Researcher: The target is a helix-turn-helix transcriptional regulator from an Acidobacteriota bacterium.

Target sequence: MKHIQDYYAALLGEFEQVVLLSLLRLGNGTFGAAIRRDIQERIGRELPVSVVYVTLTRMEKKGFVKSYVGEPTKKRGGRRRRHYLIDTPGEHALGRSYRALRRMSEGLEDRLALL

Starting minibinder sequence: MSYEKLKKIAKKLFEKDPEFVEKFVKEQAGDDVDVDILKDIFQDEESAELFLAELIQYAAKNKKYDLIELFFKEAQ

Predicted structure:
Amino acid sequence: MKHIQDYYAALLGEFEQVVLLSLLRLGNGTFGAAIRRDIQERIGRELPVSVVYVTLTRMEKKGFVKSYVGEPTKKRGGRRRRHYLIDTPGEHALGRSYRALRRMSEGLEDRLALL
Amino acid sequence: MSYEKLKKIAKKLFEKDPEFVEKFVKEQAGDDVDVDILKDIFQDEESAELFLAELIQYAAKNKKYDLIELFFKEAQ
């Protein structure tokens, strides 16, 4: 390990993991509103739309997420929509964070299920 | 309400009281957040509608009746 900072920079925050999991579930080219809805449905709590977009923007700056504005179509009245997708560095970071938590949880699954 | 009307209303609310809109964004998403995030939110009609609803609820809670009045005036 070259630097302890390099190791910790590879780990995701809890909500970053939640958003990236939602991007994987919803597939390529989804919207912030759809991500918000997915998270709310699964976690069962209200989520401001601004929190979702802030997190996506921060992750885009880190290289974990990409976005693009699609071309307007006559079908939707000519509106442009910003689409978000997980990028390869985000996939790797998500995998590392998921595996780290899973490894630390080994042998505790029954106890964790009862909390 | 049309997407173009949503954008017009948001612009007028921000121009009317930019510090209040900034306060709302920071209270929801953190003190280090810039209102430039609105550019991304308003690239999607559903997200824009959600944001305006949240902002108007916040304005009502904080008794910002000038912003509420402007919203309904422009929503006609």
């Amino acid at each position: 390990m070259k630097h302890i900072q390099d190791y910790y920079a590879a780990l995701l925050g809890e909500f970053e993991q939640v958003v990236l999991l939602s991007l994987l579930r919803l597939g390529n080219g989804t919207f912030g509103a759809a991500i918000r809805r997915d998270i709310q449905e699964r976690i069962g709590r209200e989520l401001p739309v601004s929190v979702v977009y802030v997190t996506l923007t921060r992750m885009e700056k880190k290289g974990f997420v990409k976005s693009y504005v699609g071309e307007p179509t006559k079908k939707r009245g000519g509106r442009r929509r910003r689409h978000y997708l997980i990028d390869t560095p985000g996939e790797h970071a998500l995998g590392r964070s998921y595996r780290a938590l899973r490894r630390m949880s080994e042998g505790l699954e029954d106890r964790l299920a009862l909390l | 309400m049309s997407y173009e009307k949503l954008k017009k209303i948001a612009k007028k609310l921000f121009e009317k009281d930019p510090e209040f809109v900034e306060k709302f964004v920071k209270e929801q998403a953190g003190d280090d957040v810039d209102v430039d995030i609105l550019k991304d939110i308003f690239q999607d009609e559903e997200s824009a509608e959600l944001f305006l609803a949240e902002l108007i609820q916040y304005a009502a809670k904080n008794k910002k009746y000038d912003l509420i009045e402007l919203f309904f005036k422009e929503a006609q």

Modeller: All structures and binding outcomes here are computed predictions, untested by experiment.

Researcher: Is the binder with Ile41Leu and Leu50Glu going to bind the target worse?

Modeller: No, about equally in the prediction, so the starting design remains the template. Leu41 still packs against target Tyr53 and trades target Ser50 for Val49. Glu50 gives up packing on target Arg36 and Val49 for a salt bridge to that arginine, perhaps an even exchange.

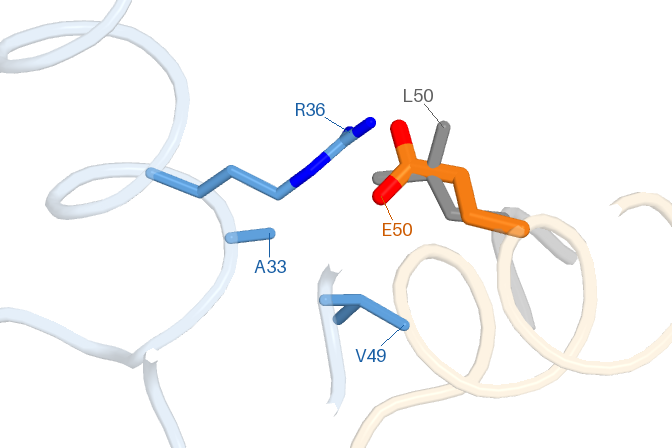
Leu50Glu, with the old side chain gray, the new one orange, and target Ala33, Arg36 and Val49 blue. Throughout, dashed lines are the polar contacts of just the one model drawn; the discussion ignores those that don't recur across predictions.

Researcher: Could Ile37Val, Glu46Asp and Ser47Asp give the binder a tighter hold?

Modeller: No, the predicted hold stays similar, and the template stands. The shorter Asp46 loses its salt bridge to target Arg37. Asp47 may compensate by pairing with target Arg36 while keeping the hydrogen bond to target Tyr53. Val37 covers target Tyr53 and Val54, as isoleucine does.

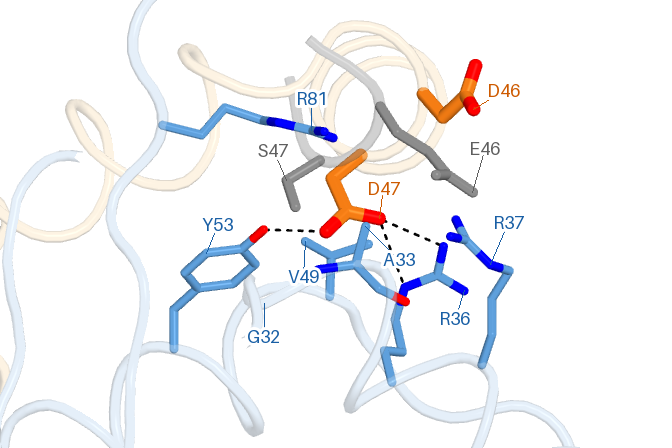
Ser47Asp and Glu46Asp with target Ala33, Arg36, Arg37 and Tyr53.

Researcher: Any binding benefit from Glu46Asp with Glu54Gln?

Modeller: None. The pair is a large predicted liability and is dropped. Asp46 leaves target Ala33 and Arg37 for target Arg79 and Arg81. Gln54 keeps the hydrogen bond to the backbone of target Val49, but removes a negative charge near an arginine-rich surface. Either change could contribute.

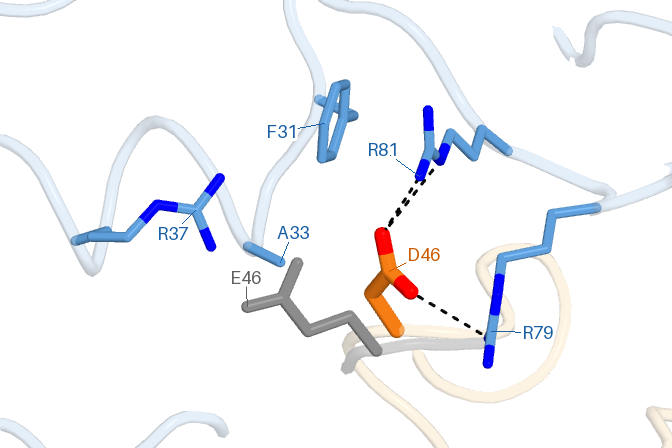
Glu46Asp with target Ala33, Arg37, Arg79 and Arg81.

Researcher: Is the Asp32Gly, Glu46Asp and Phe51Met variant going to bind worse?

Modeller: Yes, it is predicted to be far worse, with no reliable placement on the target. The mutations put at risk the template's salt bridges to target Arg58 and Arg37 and its aromatic packing on target Val49, but the new contacts are unknown.

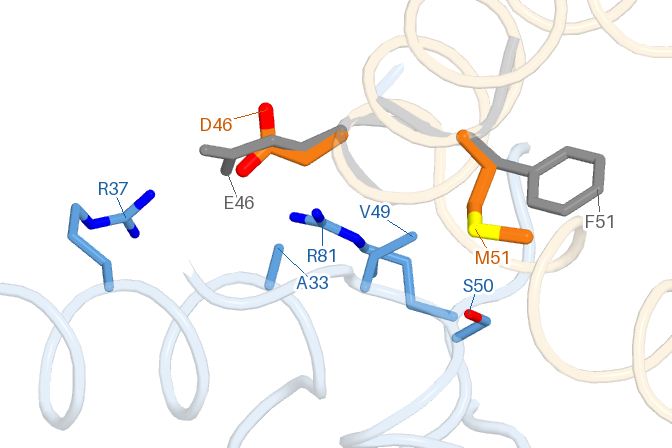
Glu46Asp and Phe51Met overlaid on the template's pose, with target Ala33, Arg37 and Val49.

Researcher: Could Glu27Asp and Leu50Ile tighten the hold?

Modeller: Yes, the modelled hold is tighter, and this becomes the template. Ile50 lies against target Arg36 and Val49 just as leucine does, and binder position 27 has no lasting contact in either form. The contacts don't explain the gain.

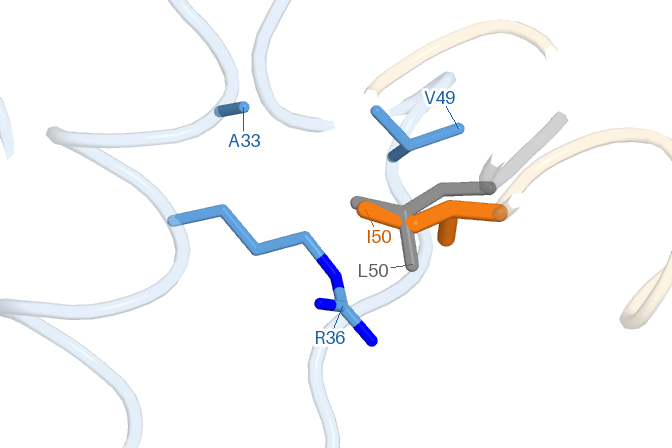
Leu50Ile with target Ala33, Arg36 and Val49.

Researcher: Any benefit from Ile37Thr and Asp40Asn?

Modeller: Yes, a predicted benefit, and both join the template. Thr37 preserves the packing on target Tyr53 and Val54. Asn40 replaces a salt bridge to target Arg82 with hydrogen bonds to target Thr57 and Arg82, while binder Asp34 gains a salt bridge to target Lys61. Neutral polar groups may suit this partly polar patch, though neither mutation is isolated.

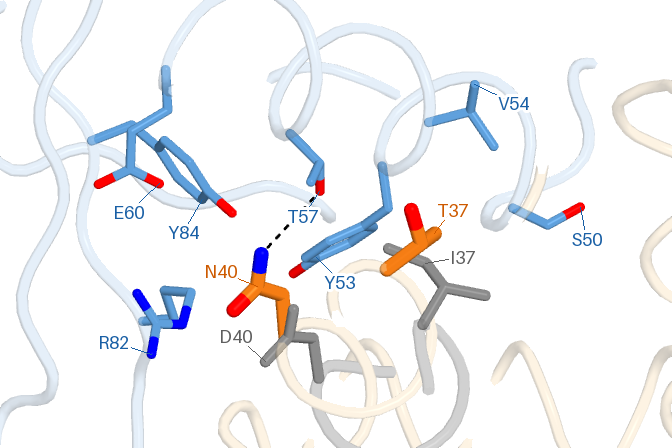
Asp40Asn and Ile37Thr with target Tyr53, Val54, Thr57 and Arg82.

Researcher: Will Asp36Glu with Gln43Met bind worse?

Modeller: No, about equally by prediction, so neither is kept. Glu36 loses the salt bridge to target Lys61 and sits near the like-charged target Glu60. Met43 still touches target Val69 but loses glutamine's hydrogen bond to target Arg82. A new hydrogen bond from binder Thr37 to target Thr57 may offset this.

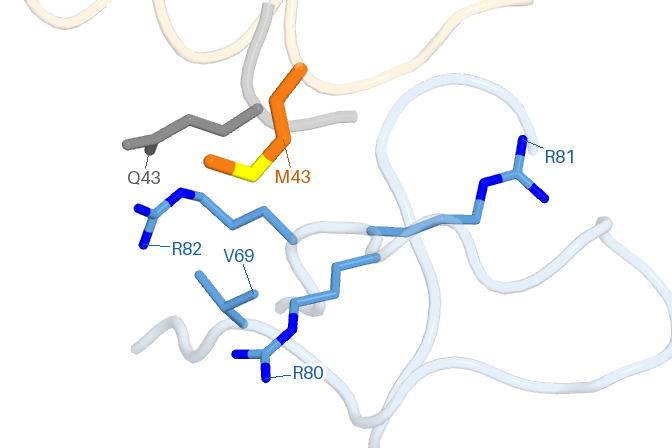
Gln43Met with target Val69, Arg81 and Arg82.

Researcher: Could Ile41Phe and Ile50Glu give a tighter hold?

Modeller: No, a far looser predicted hold, without a trustworthy bound arrangement. Glutamate at binder position 50 is tolerated earlier alongside Leu41, so suspicion falls on phenylalanine. Its ring may be too bulky where Ile41 meets target Ser50 and Tyr53, though the template has also changed since then.

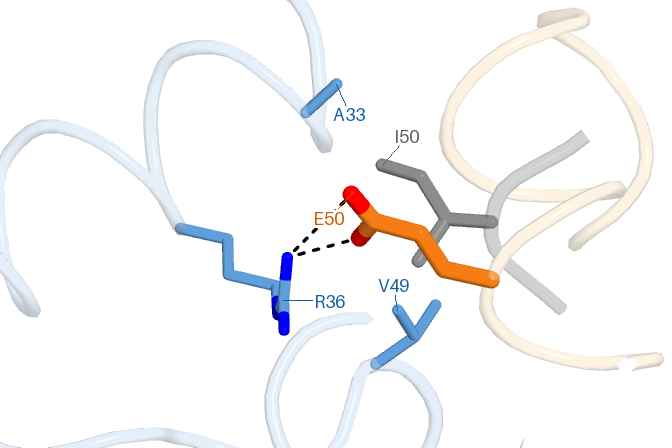
Ile50Glu with target Ala33, Arg36 and Val49.

Researcher: Any binding benefit from Gln43Met, Glu45Lys and Glu54Pro?

Modeller: None. They are a severe predicted liability, and the binder's position is uncertain. Lys45 puts a positive charge where glutamate pairs with target Arg79. Pro54 cannot reproduce glutamate's bonds to target Arg36 and the Val49 backbone, and may distort the binder's fourth helix. Both are plausible causes.

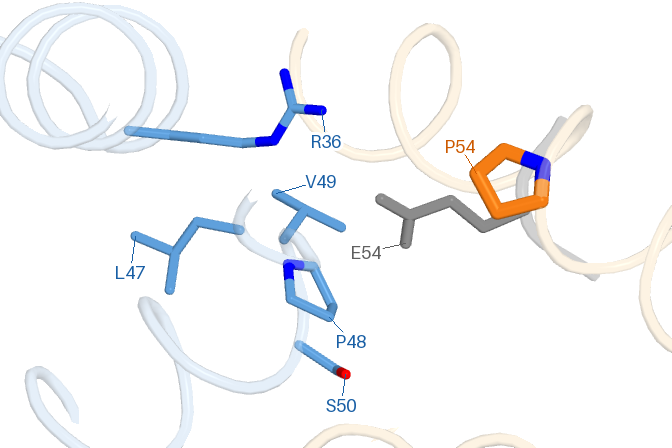
Glu54Pro overlaid on the template's pose, with target Arg36, Pro48 and Val49.

Researcher: Is the Val33Ile and Asn40Leu variant going to bind worse?

Modeller: No, predicted binding is about equal, and the template stays. Leu40 still rests on target Tyr53 and Arg82 but cannot make asparagine's hydrogen bonds. The larger Ile33 reaches target Val54, so added hydrophobic contact may balance the polar losses.

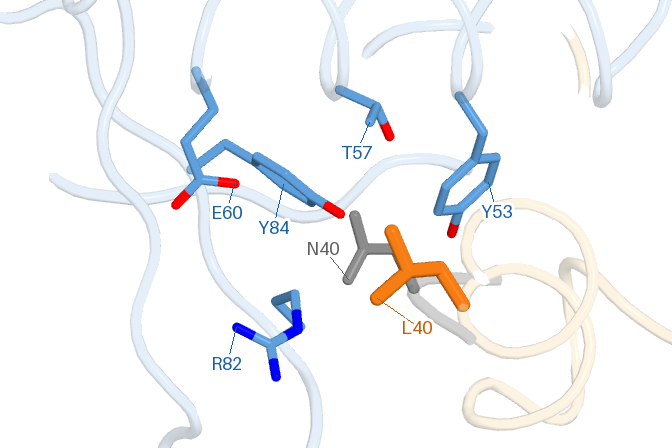
Asn40Leu with target Tyr53, Thr57 and Arg82.

Researcher: Could Asp36Glu, Lys39Glu and Gln43Met strengthen the hold?

Modeller: No, the computed hold stays similar, and none is adopted. Glu36 again loses target Lys61, and Met43 the hydrogen bond to target Arg82. Binder position 39 makes no stable contact with either charge, which may be why reversing it shows little effect.

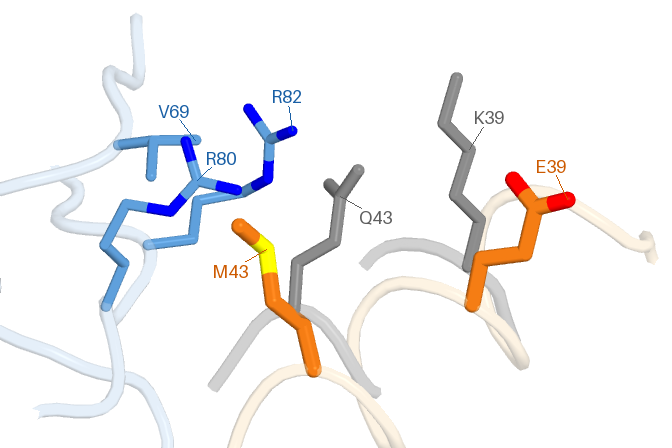
Gln43Met and Lys39Glu with target Val69, Arg80 and Arg82.

Researcher: Any benefit from Asp36Glu, Phe42Val and Gln43Met?

Modeller: No predicted benefit and no harm, so the template is unchanged. Glu36 lets go of target Lys61, and Met43 leaves target Val69 and packs against Arg82 instead of hydrogen bonding to it. Binder position 42 stays out of steady contact. New packing of binder Val25 on target Ser50 may help compensate.

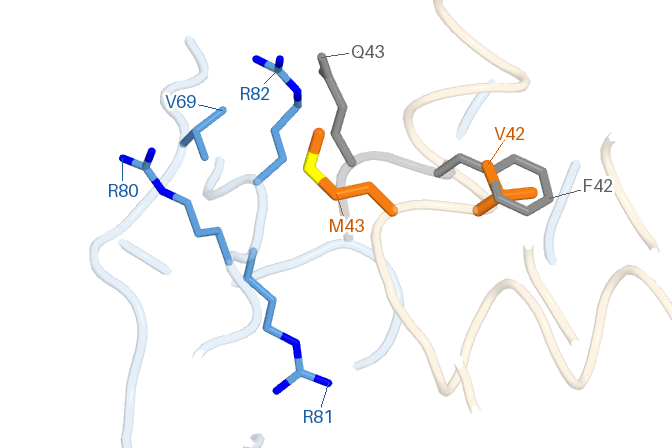
Gln43Met and Phe42Val with target Val69, Arg81 and Arg82.

Researcher: Will Ile41Leu with Ser47Thr bind worse?

Modeller: Yes, far worse in the prediction. Both residues still touch target Tyr53, but Thr47 loses serine's hydrogen bond to it, and Leu41 loses target Ser50. Leu41 is tolerated earlier, as is Asp47, which keeps that bond. This suggests the bond matters, though threonine isn't tried alone.

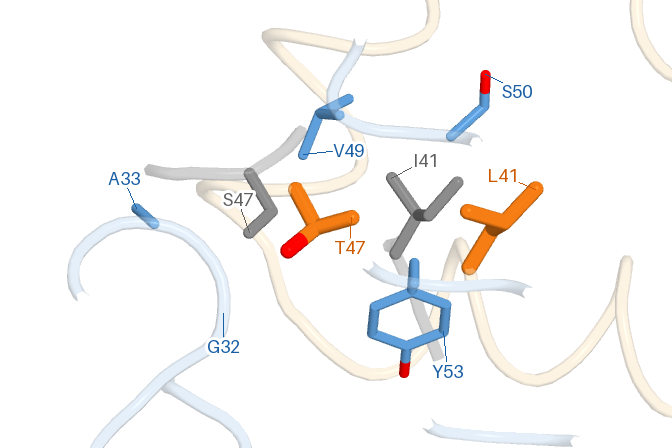
Ser47Thr and Ile41Leu with target Val49, Ser50 and Tyr53.

Researcher: Could Ala29Ser, Asp34Tyr and Ile50Val give a tighter hold?

Modeller: No, a looser one is expected. Ser29 brings a hydroxyl to alanine's hydrophobic spot on target Val51 and Val54. Tyr34 swaps the salt bridge to target Lys61 for packing, and the smaller Val50 keeps target Val49 but no longer reaches Arg36. Each could cost something.

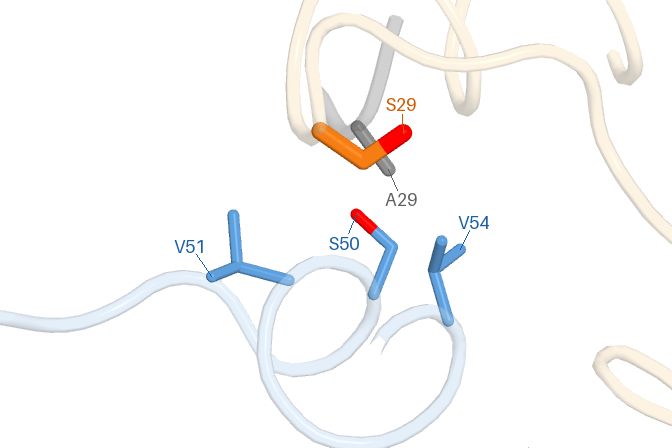
Ala29Ser with target Ser50, Val51 and Val54.

Researcher: Any binding benefit from Asp36Lys, Glu49Asp and Phe51Ala?

Modeller: None. They are a predicted liability. Lys36 switches salt-bridge partners from target Lys61 to Glu60. However, Asp49 loses the bridge to target Arg79, and Ala51 only grazes target Val49, which the phenylalanine ring covers. Those losses probably outweigh the new pairing.

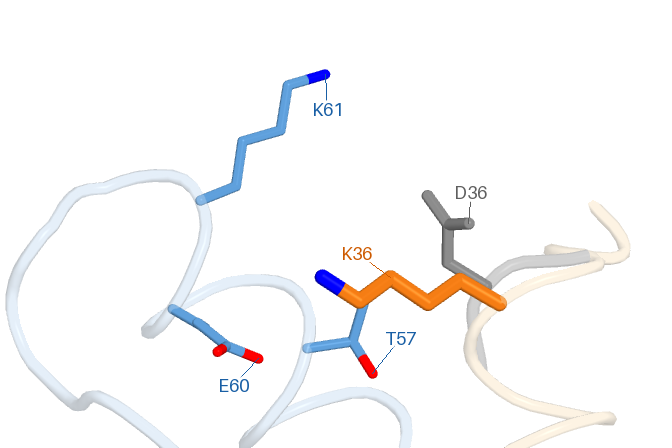
Asp36Lys with target Thr57, Glu60 and Lys61.

Researcher: Is the Ala29Ile, Thr37Ser and Ile41Phe variant going to bind worse?

Modeller: Yes, far worse as modelled, and no dependable complex emerges. In the template, these positions lie along the target helix bearing Ser50, Val51, Tyr53 and Val54. Ile29 and Phe41 may crowd it, consistent with the other Phe41 variant, while Ser37 offers less packing surface.

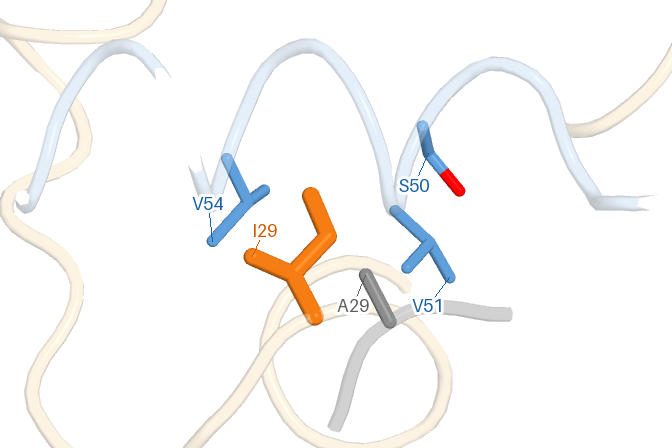
Ala29Ile with target Ser50, Val51 and Val54.

Researcher: Could Phe42Val, Gln43Met and Ala48Leu tighten the hold?

Modeller: Yes, the predicted hold is tighter, making this the template. Met43 gives up the hydrogen bond to target Arg82 and lies against target Val69 and Arg81. Binder positions 42 and 48 have no persistent target contact before or after. Val42 and Met43 are neutral alongside Asp36Glu, so the difference lies in adding Leu48, retaining Asp36, or both. Leu48 might alter the binder's own packing, but the contacts don't settle it.

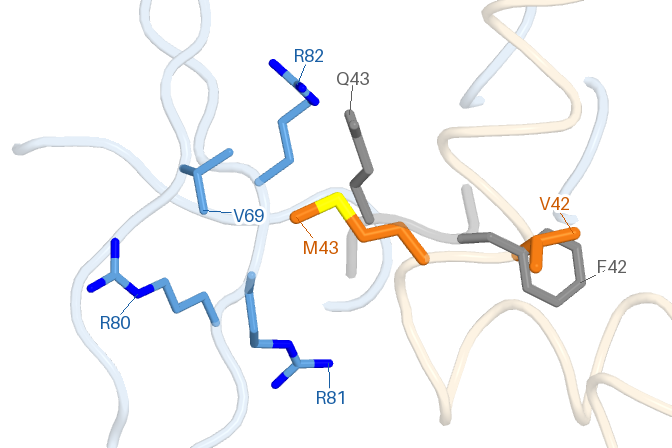
Gln43Met and Phe42Val with target Val69, Arg80, Arg81 and Arg82.

Researcher: Any benefit from Glu46His, Phe51Tyr and Glu54Leu?

Modeller: None. They are a major predicted liability, leaving the binding arrangement unresolved. His46 removes the acid that pairs with target Arg37 and Arg81. Leu54's side chain cannot hydrogen bond to the backbone of target Val49, and Tyr51 adds a hydroxyl to the ring that meets that valine. Their effects can't be separated.

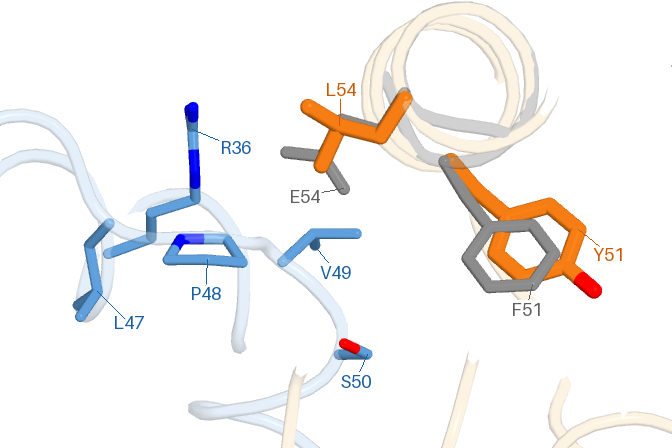
Glu54Leu and Phe51Tyr overlaid on the template's pose, with target Arg36, Pro48 and Val49.

Researcher: Which design is best overall?

Modeller: The one carrying Glu27Asp, Ile37Thr, Asp40Asn, Phe42Val, Gln43Met, Ala48Leu and Leu50Ile. It is predicted to bind far better than the starting design, with a confidently modelled interface.

Its sequence is: MSYEKLKKIAKKLFEKDPEFVEKFVKDQAGDDVDVDTLKNIVMDEESLEIFLAELIQYAAKNKKYDLIELFFKEAQ

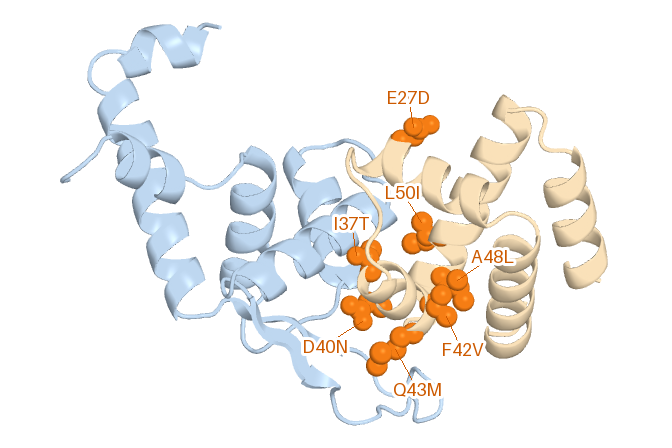
The final complex, with the target pale blue, the binder pale orange and side chains that differ from the start as orange spheres.

Researcher: What does this target want from a binder?

Modeller: The predictions favor modestly sized side chains along the target helix from Val49 to Thr57. Binder Ala29 meets target Val51 and Val54, while binder Thr37, Asn40, Ile41 and Ser47 gather around target Tyr53. Position 41 appears to need an aliphatic residue, and position 47 a hydrogen-bond partner for that tyrosine. Binder Ile50 and Phe51 give hydrophobic cover to target Val49, while positions 40 and 43 accept either polar or nonpolar residues.

Around this core, the predictions favor acids facing the target's basic residues: binder Asp31 with target Arg58, Asp34 with target Lys61, Asp44 with target Arg81, and Glu46 with target Arg37 and Arg81. They also favor keeping binder Glu54 against the backbone of target Val49, since every variant replacing it fares far worse.

They disfavor bulk at binder positions 29 and 41, threonine at 47, lysine at 45 and replacing Phe51. Because the mutations come in groups, each of these preferences remains an inference.